Target, a DUF951 domain-containing protein from the Terrabacteria group: MISNDEYQLDSIVEMKKAHPCLSKSKQFKVVRLGADIKIKCLGCGNIIMLERNDFNSKVKKILKK

Starting antibody Fv: VH: EVQLVESGPSLVKPSQTLSLTCSVTGDSITRNYWNWIRKFPGNKLEFMGYISYSGRTTYKPSLKSRISITRDTSKNQYFLQLNSVTAEDTATYYCARRHEIDGLILPAIGYWGQGTSVTVSS VL: DIQMTQTTSSLSASLGDGITISCRASQDISNQLNWYQQKPDGTVKLLIYYANRLQSGVPSRFSGSGSGTDYSLTISNLEQEDIATYFCQQTKELPWTFGGGTKLEIK

Predicted structure:
């Protein structure tokens, strides 16, 4: 589980599970911070939303801070 | 199939509290995000707020002093309370769930209730 | 707050026509724009999310386009069932806001 200070707006992360799109990308860009976080799939461009604690538990690693 | 049904009084007096219930079938309110949206006379839609799958709430700032969204997970219901209503709160009220693709939750609204009309009048 | 403007409040067209409904944001919303349809019976459904993604079960004659501040919903080959009011919504920043709606009538 990562902490909130390990990433910021525009950070790129690898998620533990791939986005179910044609590219099957695991890479996401952080596009909104807060109690809810938005991340953009770098494969298909879809934006998803989840609680920040949930996001922190689902990140495999930070690719770009 | 996910269904949302609003219930509550159709008439509320000014200064009272408007209380509405959303009854959910076909999904658990401990998953996804559950929203309240209202439509004023003249077709103006307003996002009011939501309760998350963990029970955390987020409100439109202009309503924050008057609004409360709560839930009862044992009944699979969530609620709107709007305090100190005026005629300007007359609207059709909708409960709504976010769109979801393979368990990933999008900001868009995927399911809307049919709406319940509420008039605030003496 | 981000203001959403649908300058056309009502629109009349014939069966088989194509129409375009415009939606403008007061600032860049980076394609975080949804389209909804409200039928005369009051039912609301999602048509388009993220500016141009077609929701499952929505006919392919519906499409979304645009970027930045300017977005459009296009309906081709109009059918009787398309009589509805159409709303855009931004989800870039809270509070999320809707356009004023465009009522479509078939003559």
């Amino acid at each position: 589980m990562i902490s909130n200070d390990e990433y910021q707006l525009d950070s790129i992360v690898e998620m533990k599970k791939a986005h179910p799109c044609l590219s099957k990308s695991k890479q996401f860009k952080v596009v909104r911070l807060g109690a809810d976080i938005k991340i953009k799939c770098l494969g298909c461009g879809n934006i998803i939303m989840l609680e920040r604690n949930d996001f922190n538990s689902k990140v495999k690693k930070i690719l770009k801070k | 199939e996910v269904q949302l049904v609003e219930s509550g009084p159709s008439l509320v007096k000014p200064s009272q509290t408007l209380s509405l219930t959303c009854s959910v079938t076909g999904d658990s309110i401990t998953r996804n995000y559950w929203n309240w949206i209202r439509k004023f006379p003249g077709n103006k839609l307003e996002f009011m707020g939501y309760i998350s799958y963990s029970g955390r709430t987020t409100y439109k700032p202009s309503l924050k002093s008057r609004i409360s969204i709560t839930r009862d997970t044992s009944k699979n219901q969530y609620f709107l309370q709007l305090n100190s209503v005026t005629a300007e709160d007359t609207a059709t009220y909708y409960c709504a769930r976010r769109h979801e693709i393979d368990g990933l939750i999008l900001p868009a609204i995927g399911y809307w209730g049919q709406g319940t009309s509420v008039t605030v009048s003496s | 707050d981000i203001q959403m403007t649908q300058t056309t409040s009502s629109l009349s067209a014939s069966l088989g026509d194509g129409i375009t409904i415009s939606c403008r944001a007061s600032q860049d919303i980076s394609n975080q724009l949804n389209w909804y349809q409200q039928k005369p019976d009051g039912t609301v459904k999602l048509l388009i999310y993220y500016a141009n993604r077609l929701q499952s079960g929505v006919p392919s004659r519906f499409s979304g386009s645009g970027s930045g501040t300017d977005y459009s919903l296009t309906i081709s080959n109009l059918e009787q069932e398309d009589i509805a009011t159409y709303f855009c919504q931004q989800t870039k920043e809270l509070p999320w806001t809707f356009g004023g709606g465009t009522k479509l009538e078939i003559k």

The site centres on the target's strand residues D36, K38 and G45 to E51, flanked by loops around H19, A35 and C44 and by helical D54. Antibody residues carry the prefix H: (heavy) or L: (light), and target residues have none. Numbering is sequential along each chain. Nothing here was measured; all structures and binding outcomes are computed.

Q: Round 1 tries H:S52K/L:R53S. H:S52 in CDR-H2 hydrogen-bonds to and packs against E51, while L:R53 in CDR-L2 hydrogen-bonds to N46 and the C44 backbone. How does the pair fare?

A: It ranks far lower than the start, with no reliable pose. Lysine complements E51 in charge but may not reproduce serine's short-range hydrogen bond. Neither substitution can be blamed separately.

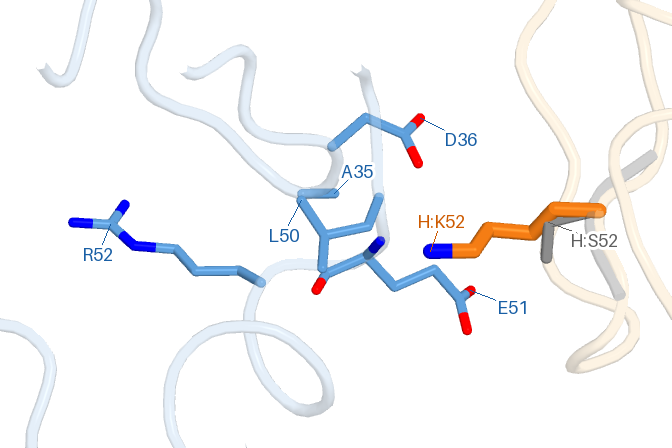
H:S52K on the earlier pose near D36 and E51, with the old side chain gray, the new one orange and target residues blue. Throughout, dashed lines are the polar contacts of just the one model drawn; some don't hold up in repeat predictions, and the text doesn't count them.

Q: Round 2 tries H:T58K in CDR-H2, where threonine only grazes D36. What does a positive charge do here?

A: It is expected to reduce affinity. The lysine makes no lasting target contact, so nearness to an acid does not ensure a salt bridge. L:Y50 also loses its hydrogen bond to K40, though the cause of the decline is unclear.

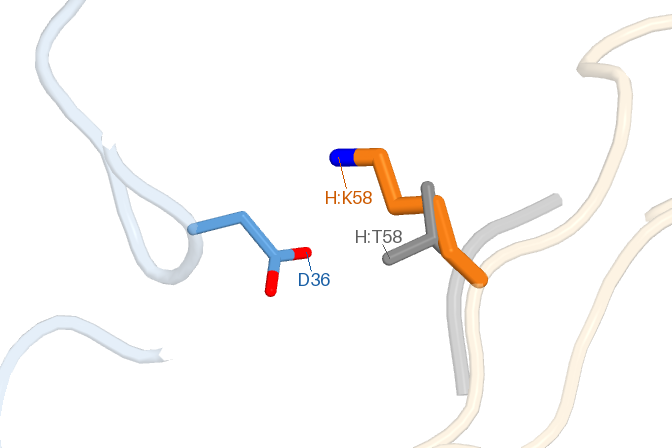
H:T58K beside D36.

Q: Round 3 tries H:Y33V/L:W96F. H:Y33 in CDR-H1 packs against D36 and hydrogen-bonds to it and the E51 backbone. L:W96 in CDR-L3 rests on M49. What follows?

A: The variant is a much poorer predicted binder and cannot be placed reliably. Valine lacks tyrosine's reach and hydroxyl, and phenylalanine offers less surface than tryptophan. Either loss could contribute.

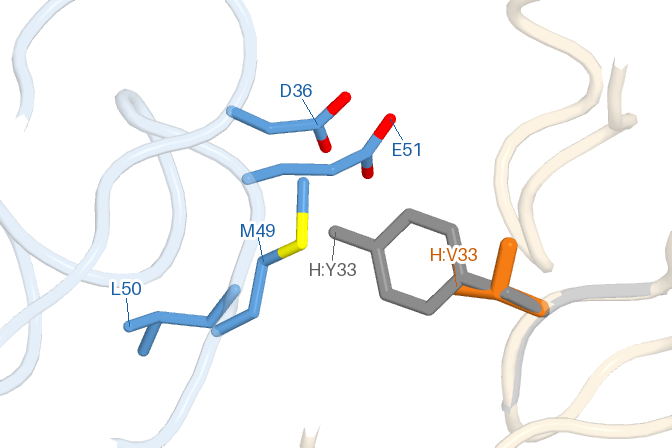
H:Y33V on the earlier pose, with D36, M49, L50 and E51.

Q: Round 4 tries L:Y49F, at a framework position that brushes N46. Does the hydroxyl matter?

A: The ranking is essentially unchanged. Phenylalanine brushes N46 too, so the hydroxyl appears dispensable. The starting design stays.

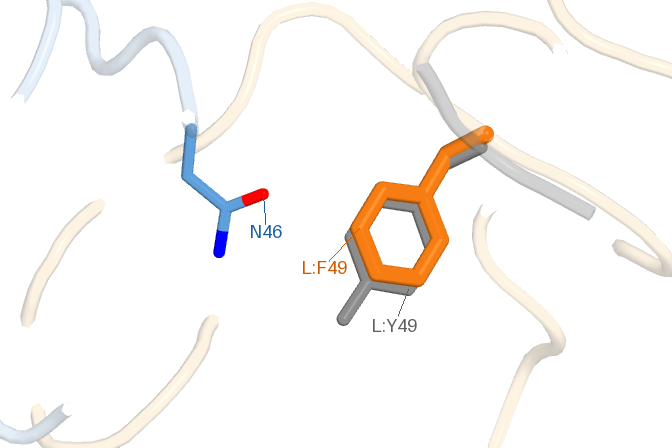
L:Y49F beside N46.

Q: Round 5 tries H:S52L alone, replacing the serine that hydrogen-bonds to E51. How does leucine compare?

A: This design is far less likely to bind, by the model, and its pose is uncertain. Leucine probably leaves the carboxylate facing a nonpolar group where it had a hydrogen-bond donor.

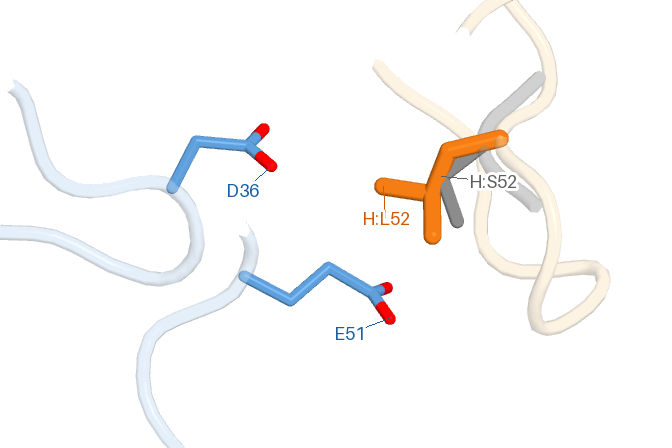
H:S52L on the earlier pose, with D36 and E51.

Q: Round 6 tries L:R53T, replacing the arginine that bonds to N46 and the C44 backbone. What changes?

A: Predicted affinity is about the same, and the substitution is not kept. Threonine retains the N46 hydrogen bond but not the one to C44, suggesting that arginine's length and charge are optional.

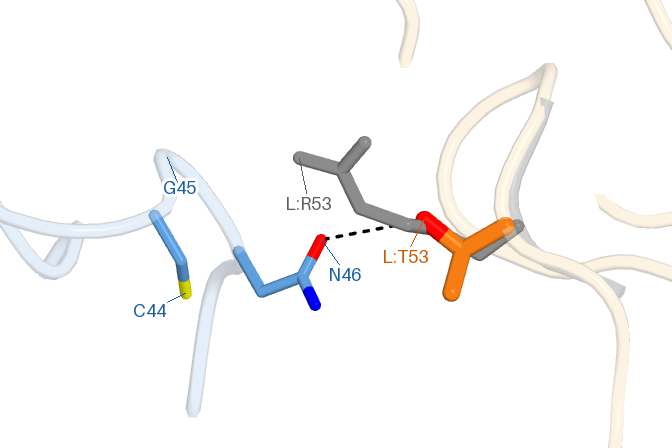
L:R53T with C44, G45 and N46.

Q: Round 7 tries L:L94G in CDR-L3, where leucine lies in marginal contact with R32. What does removing the side chain do?

A: It is expected to enhance affinity, and this becomes the best design so far. Glycine remains marginal to R32, while H:P107 gains packing against M49. Extra backbone freedom may let neighbouring loops settle, but the local contacts do not explain the gain.

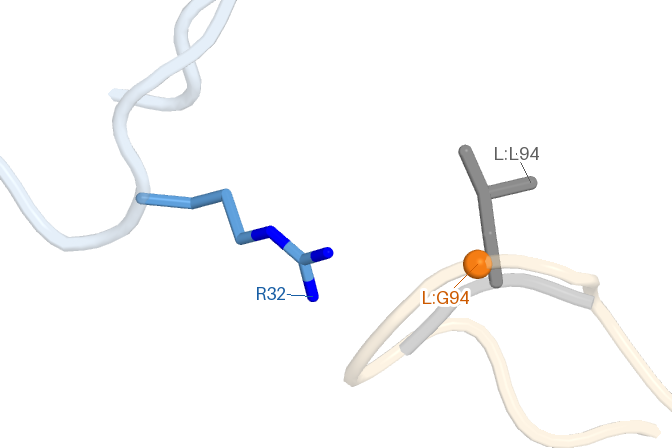
L:L94G beside R32.

Q: Round 8 tries H:D102F in CDR-H3, where aspartate packs against P20. How does an aromatic ring do?

A: It ranks about level with the best design so far and is set aside. Rings often stack on proline, but this one hardly reaches P20. Elsewhere, H:Y53 gains packing against D54.

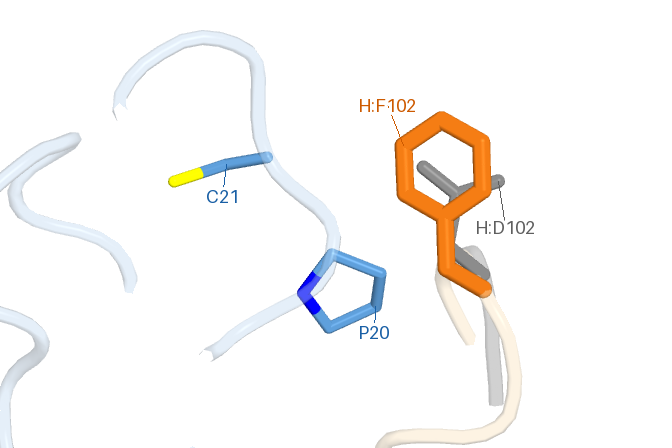
H:D102F with P20 and C21.

Q: Round 9 tries H:Y53F/H:S54T in CDR-H2. H:Y53 packs against E51 and hydrogen-bonds to its backbone and to D54, while H:S54 hydrogen-bonds to E51. What is the effect?

A: The pair is expected to reduce affinity sharply, and no dependable pose emerges. Both changes look conservative, yet one removes a hydroxyl and the other adds a methyl beside one. Either could upset the bonding around these acids.

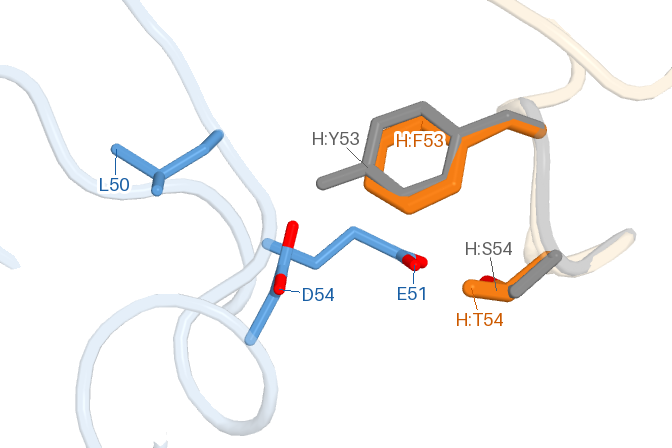
H:Y53F/H:S54T on the earlier pose, with L50, E51 and D54.

Q: Round 10 tries H:Y33K/H:P107G. H:Y33 bonds to D36 and the E51 backbone, and H:P107 in CDR-H3 now packs against K38, I47 and M49. How does this compare?

A: It ranks far lower, without a credible pose. Lysine may be a poor stand-in for a rigid ring with a hydroxyl, and glycine gives up proline's packing surface and stiffness. Their shares cannot be separated.

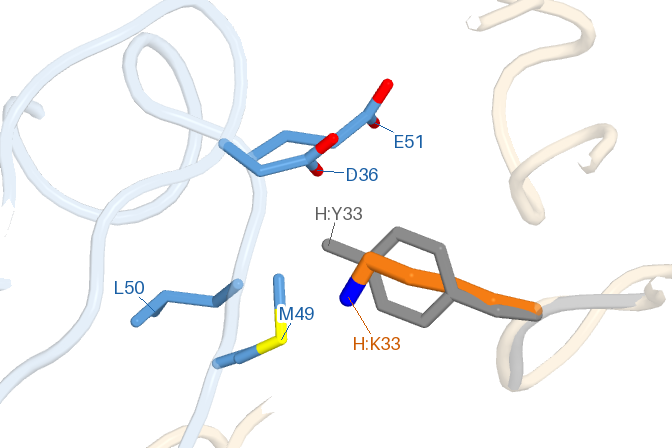
H:Y33K on the earlier pose, with D36, M49, L50 and E51.

Q: Round 11 tries H:R56Q in CDR-H2, where arginine lies against A35 and forms salt bridges with D36 and E51. What happens with a neutral polar residue?

A: The variant is expected to be a much weaker binder, and the model cannot settle its position. Glutamine is shorter and uncharged, so it probably cannot span and offset the neighbouring acids.

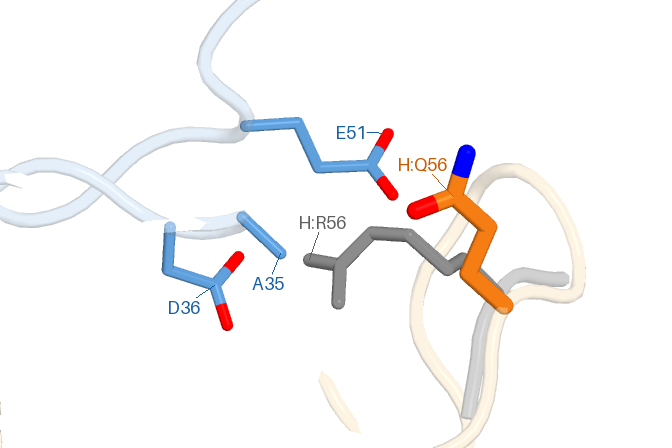
H:R56Q with A35, D36 and E51.

Q: Round 12 tries H:Y50A in CDR-H2, where tyrosine packs against and hydrogen-bonds to D36. What is the outcome?

A: It is a poorer predicted binder. Alanine makes no consistent target contact, so D36 loses both a donor and a covering ring, which likely explains the decline.

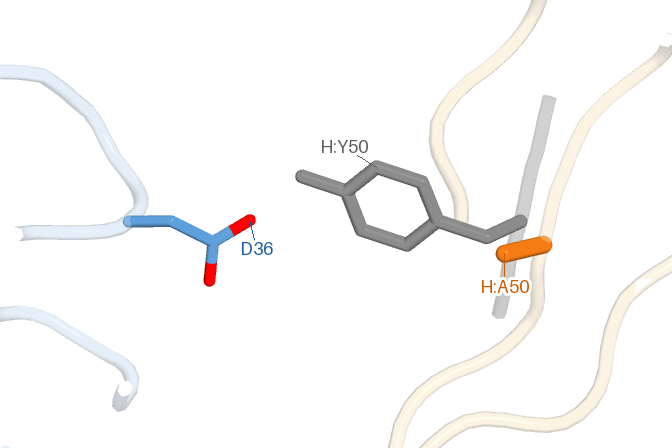
H:Y50A beside D36.

Q: Round 13 tries L:Q32E/L:Y50H. L:Q32 in CDR-L1 hydrogen-bonds to K38, L:Y50 in CDR-L2 hydrogen-bonds to K40, and both pack against I47. Where does the pair rank?

A: It ranks higher, and both substitutions join L:L94G in the best design so far. L:E32 forms a salt bridge with K38, L:H50 gives up the K40 bond, and both stay against I47. The L:K92 backbone gains a hydrogen bond to K38, and H:Y53 packs against D54, while H:P107 leaves K38. Charge pairing or the smaller ring's fit could be responsible.

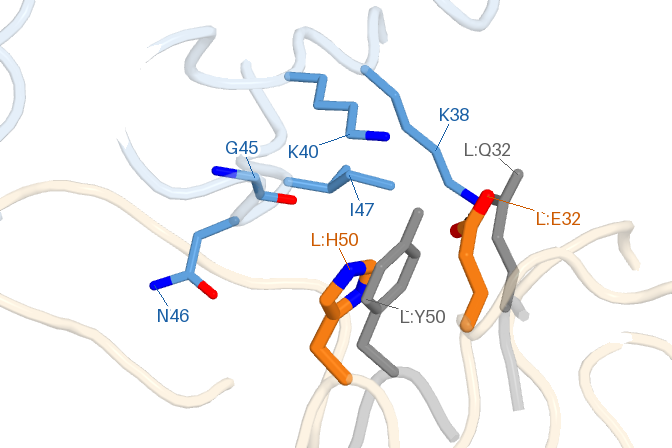
L:Q32E/L:Y50H with K38, K40, G45, N46 and I47.

Q: Round 14 tries H:L106Y in CDR-H3, where leucine only skims I47 and I48. What does tyrosine do?

A: It is expected to enhance affinity greatly and is carried forward. Tyrosine hydrogen-bonds to H19 and packs against N46 and I48, apparently filling space that leucine left unused. The H:D102 backbone gains a bond to K17, and L:H50 and L:R53 pack against N46. These gains seem to outweigh losing the L:R53 hydrogen bond to N46 and the H:P107 contact with M49.

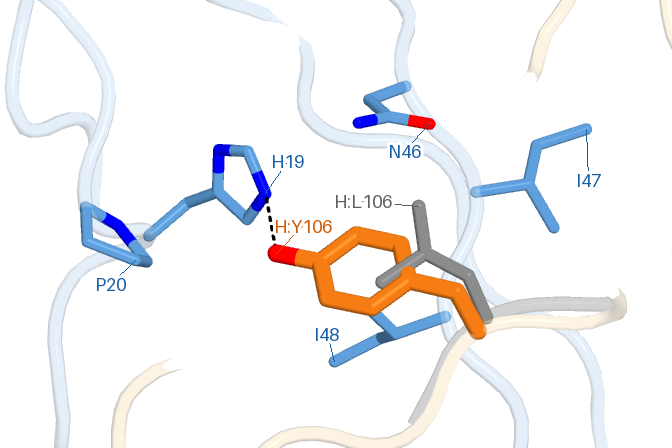
H:L106Y with H19, P20, N46, I47 and I48.

Q: Round 15 tries L:Y49D, again replacing the framework tyrosine at the edge of N46. Does an acid make a difference?

A: Predicted binding hardly moves, so tyrosine stays. Aspartate has no steady hold on the target. H:Y106 shifts its packing from N46 to I47, H:P107 leaves I47, and L:R53 loses its C44 bond. This margin of the interface seems forgiving.

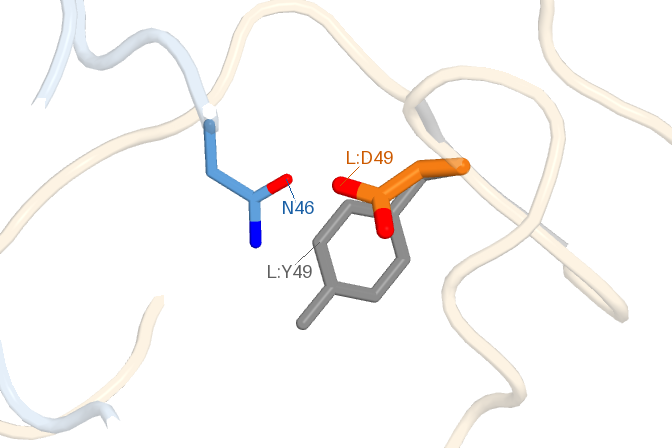
L:Y49D beside N46.

Q: Round 16 tries H:Y106S, replacing the tyrosine that bonds to H19 and packs against N46 and I48. How does a smaller hydroxyl-bearing residue fare?

A: It is far less likely to bind, by the model. Serine only grazes I47. H:D102 loses its K17 bond and L:H50 its N46 packing, although H:Y33 gains M49 contact and L:R53 recovers its N46 bond. Taken with leucine's result, this suggests that the position rewards a large ring holding a hydroxyl within reach of H19.

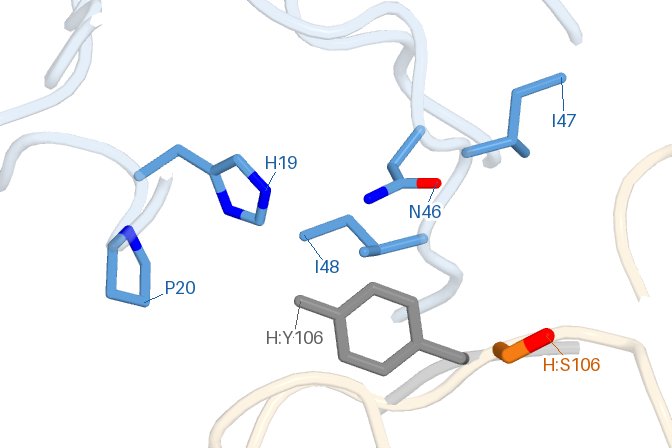
H:Y106S with H19, P20, N46, I47 and I48.

Q: Round 17 tries H:S52W/H:I105V. H:S52 hydrogen-bonds to E51, and H:I105 in CDR-H3 pairs backbone to backbone with M49. What results?

A: The variant is expected to be a weaker binder. Valine preserves the backbone bond, and H:P107 regains M49. Tryptophan packs against A35, D36 and E51, but serine's hydrogen bond is gone, as are the H:R56 salt bridges and the H:D102 bond to K17. Tryptophan is the likelier cause, though it is not tested alone. Since it still yields a pose where leucine does not, size alone cannot explain this position.

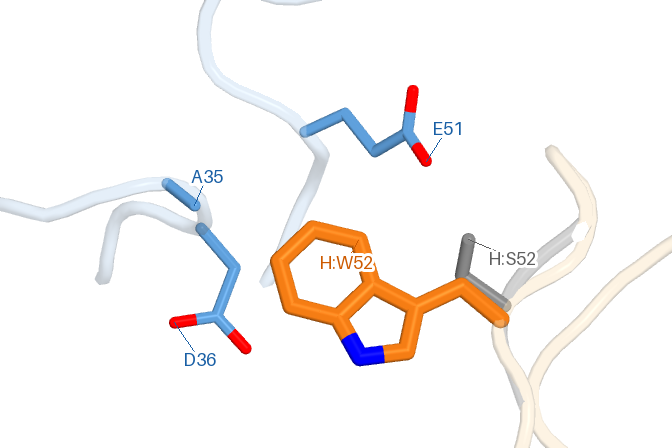
H:S52W with A35, D36 and E51.

Q: Round 18 tries L:E32Q, reverting the glutamate that pairs with K38 and packs against I47. What does the charge contribute?

A: The ranking is about the same, and glutamate is retained. Glutamine hydrogen-bonds to K38 and keeps the I47 packing. The salt bridge seems to add little, which points toward L:Y50H as the source of round 13's gain, although the background has since changed.

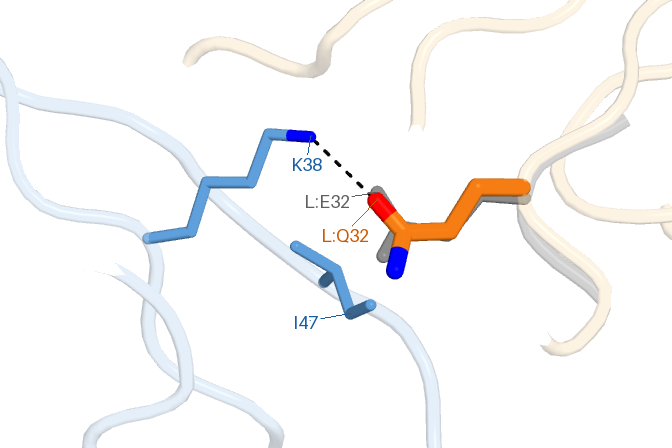
L:E32Q with K38 and I47.

The best design overall comes from round 14 and carries H:L106Y/L:Q32E/L:Y50H/L:L94G. It ranks far higher than the start and has a confidently predicted interface.

Final sequence: VH: EVQLVESGPSLVKPSQTLSLTCSVTGDSITRNYWNWIRKFPGNKLEFMGYISYSGRTTYKPSLKSRISITRDTSKNQYFLQLNSVTAEDTATYYCARRHEIDGLIYPAIGYWGQGTSVTVSS VL: DIQMTQTTSSLSASLGDGITISCRASQDISNELNWYQQKPDGTVKLLIYHANRLQSGVPSRFSGSGSGTDYSLTISNLEQEDIATYFCQQTKEGPWTFGGGTKLEIK

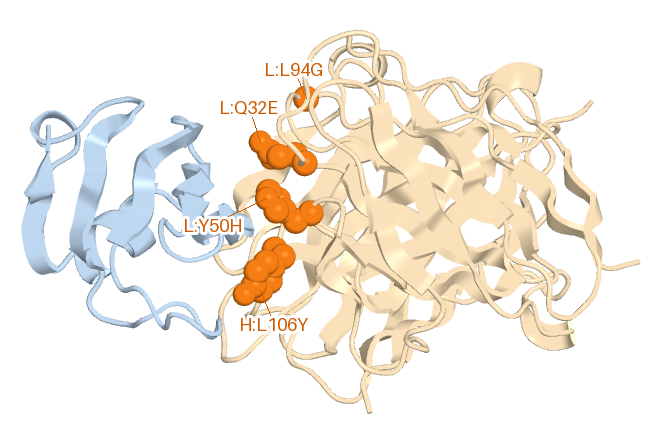
The final complex, with the target pale blue, the binder pale orange and side chains that differ from the start as orange spheres.

The predictions favor surrounding the acidic patch of D36, E51 and D54 with well-placed donors. The clearest preferences are arginine at H:56, serine at H:52 and tyrosine at H:50. H:Y33, H:Y53 and H:S54 also appear worth keeping, though they were changed only in pairs.

Along the target's strand, the predictions favor tyrosine at H:106, reaching H19 while covering N46 and I48. Around it, the final model has backbone pairing from H:I105 to M49 and packing from H:L104, H:P107 and L:W96. On the light chain, they favor glycine at L:94, probably histidine at L:50, and either glutamate or glutamine at L:32 facing K38. L:49, L:53 and H:102 tolerate the single substitutions tried.

By these predictions, a designer should avoid shrinking H:Y106, removing H:R56's charge, trading hydroxyls near the acids for nonpolar groups, or adding lysine merely because an acid is close.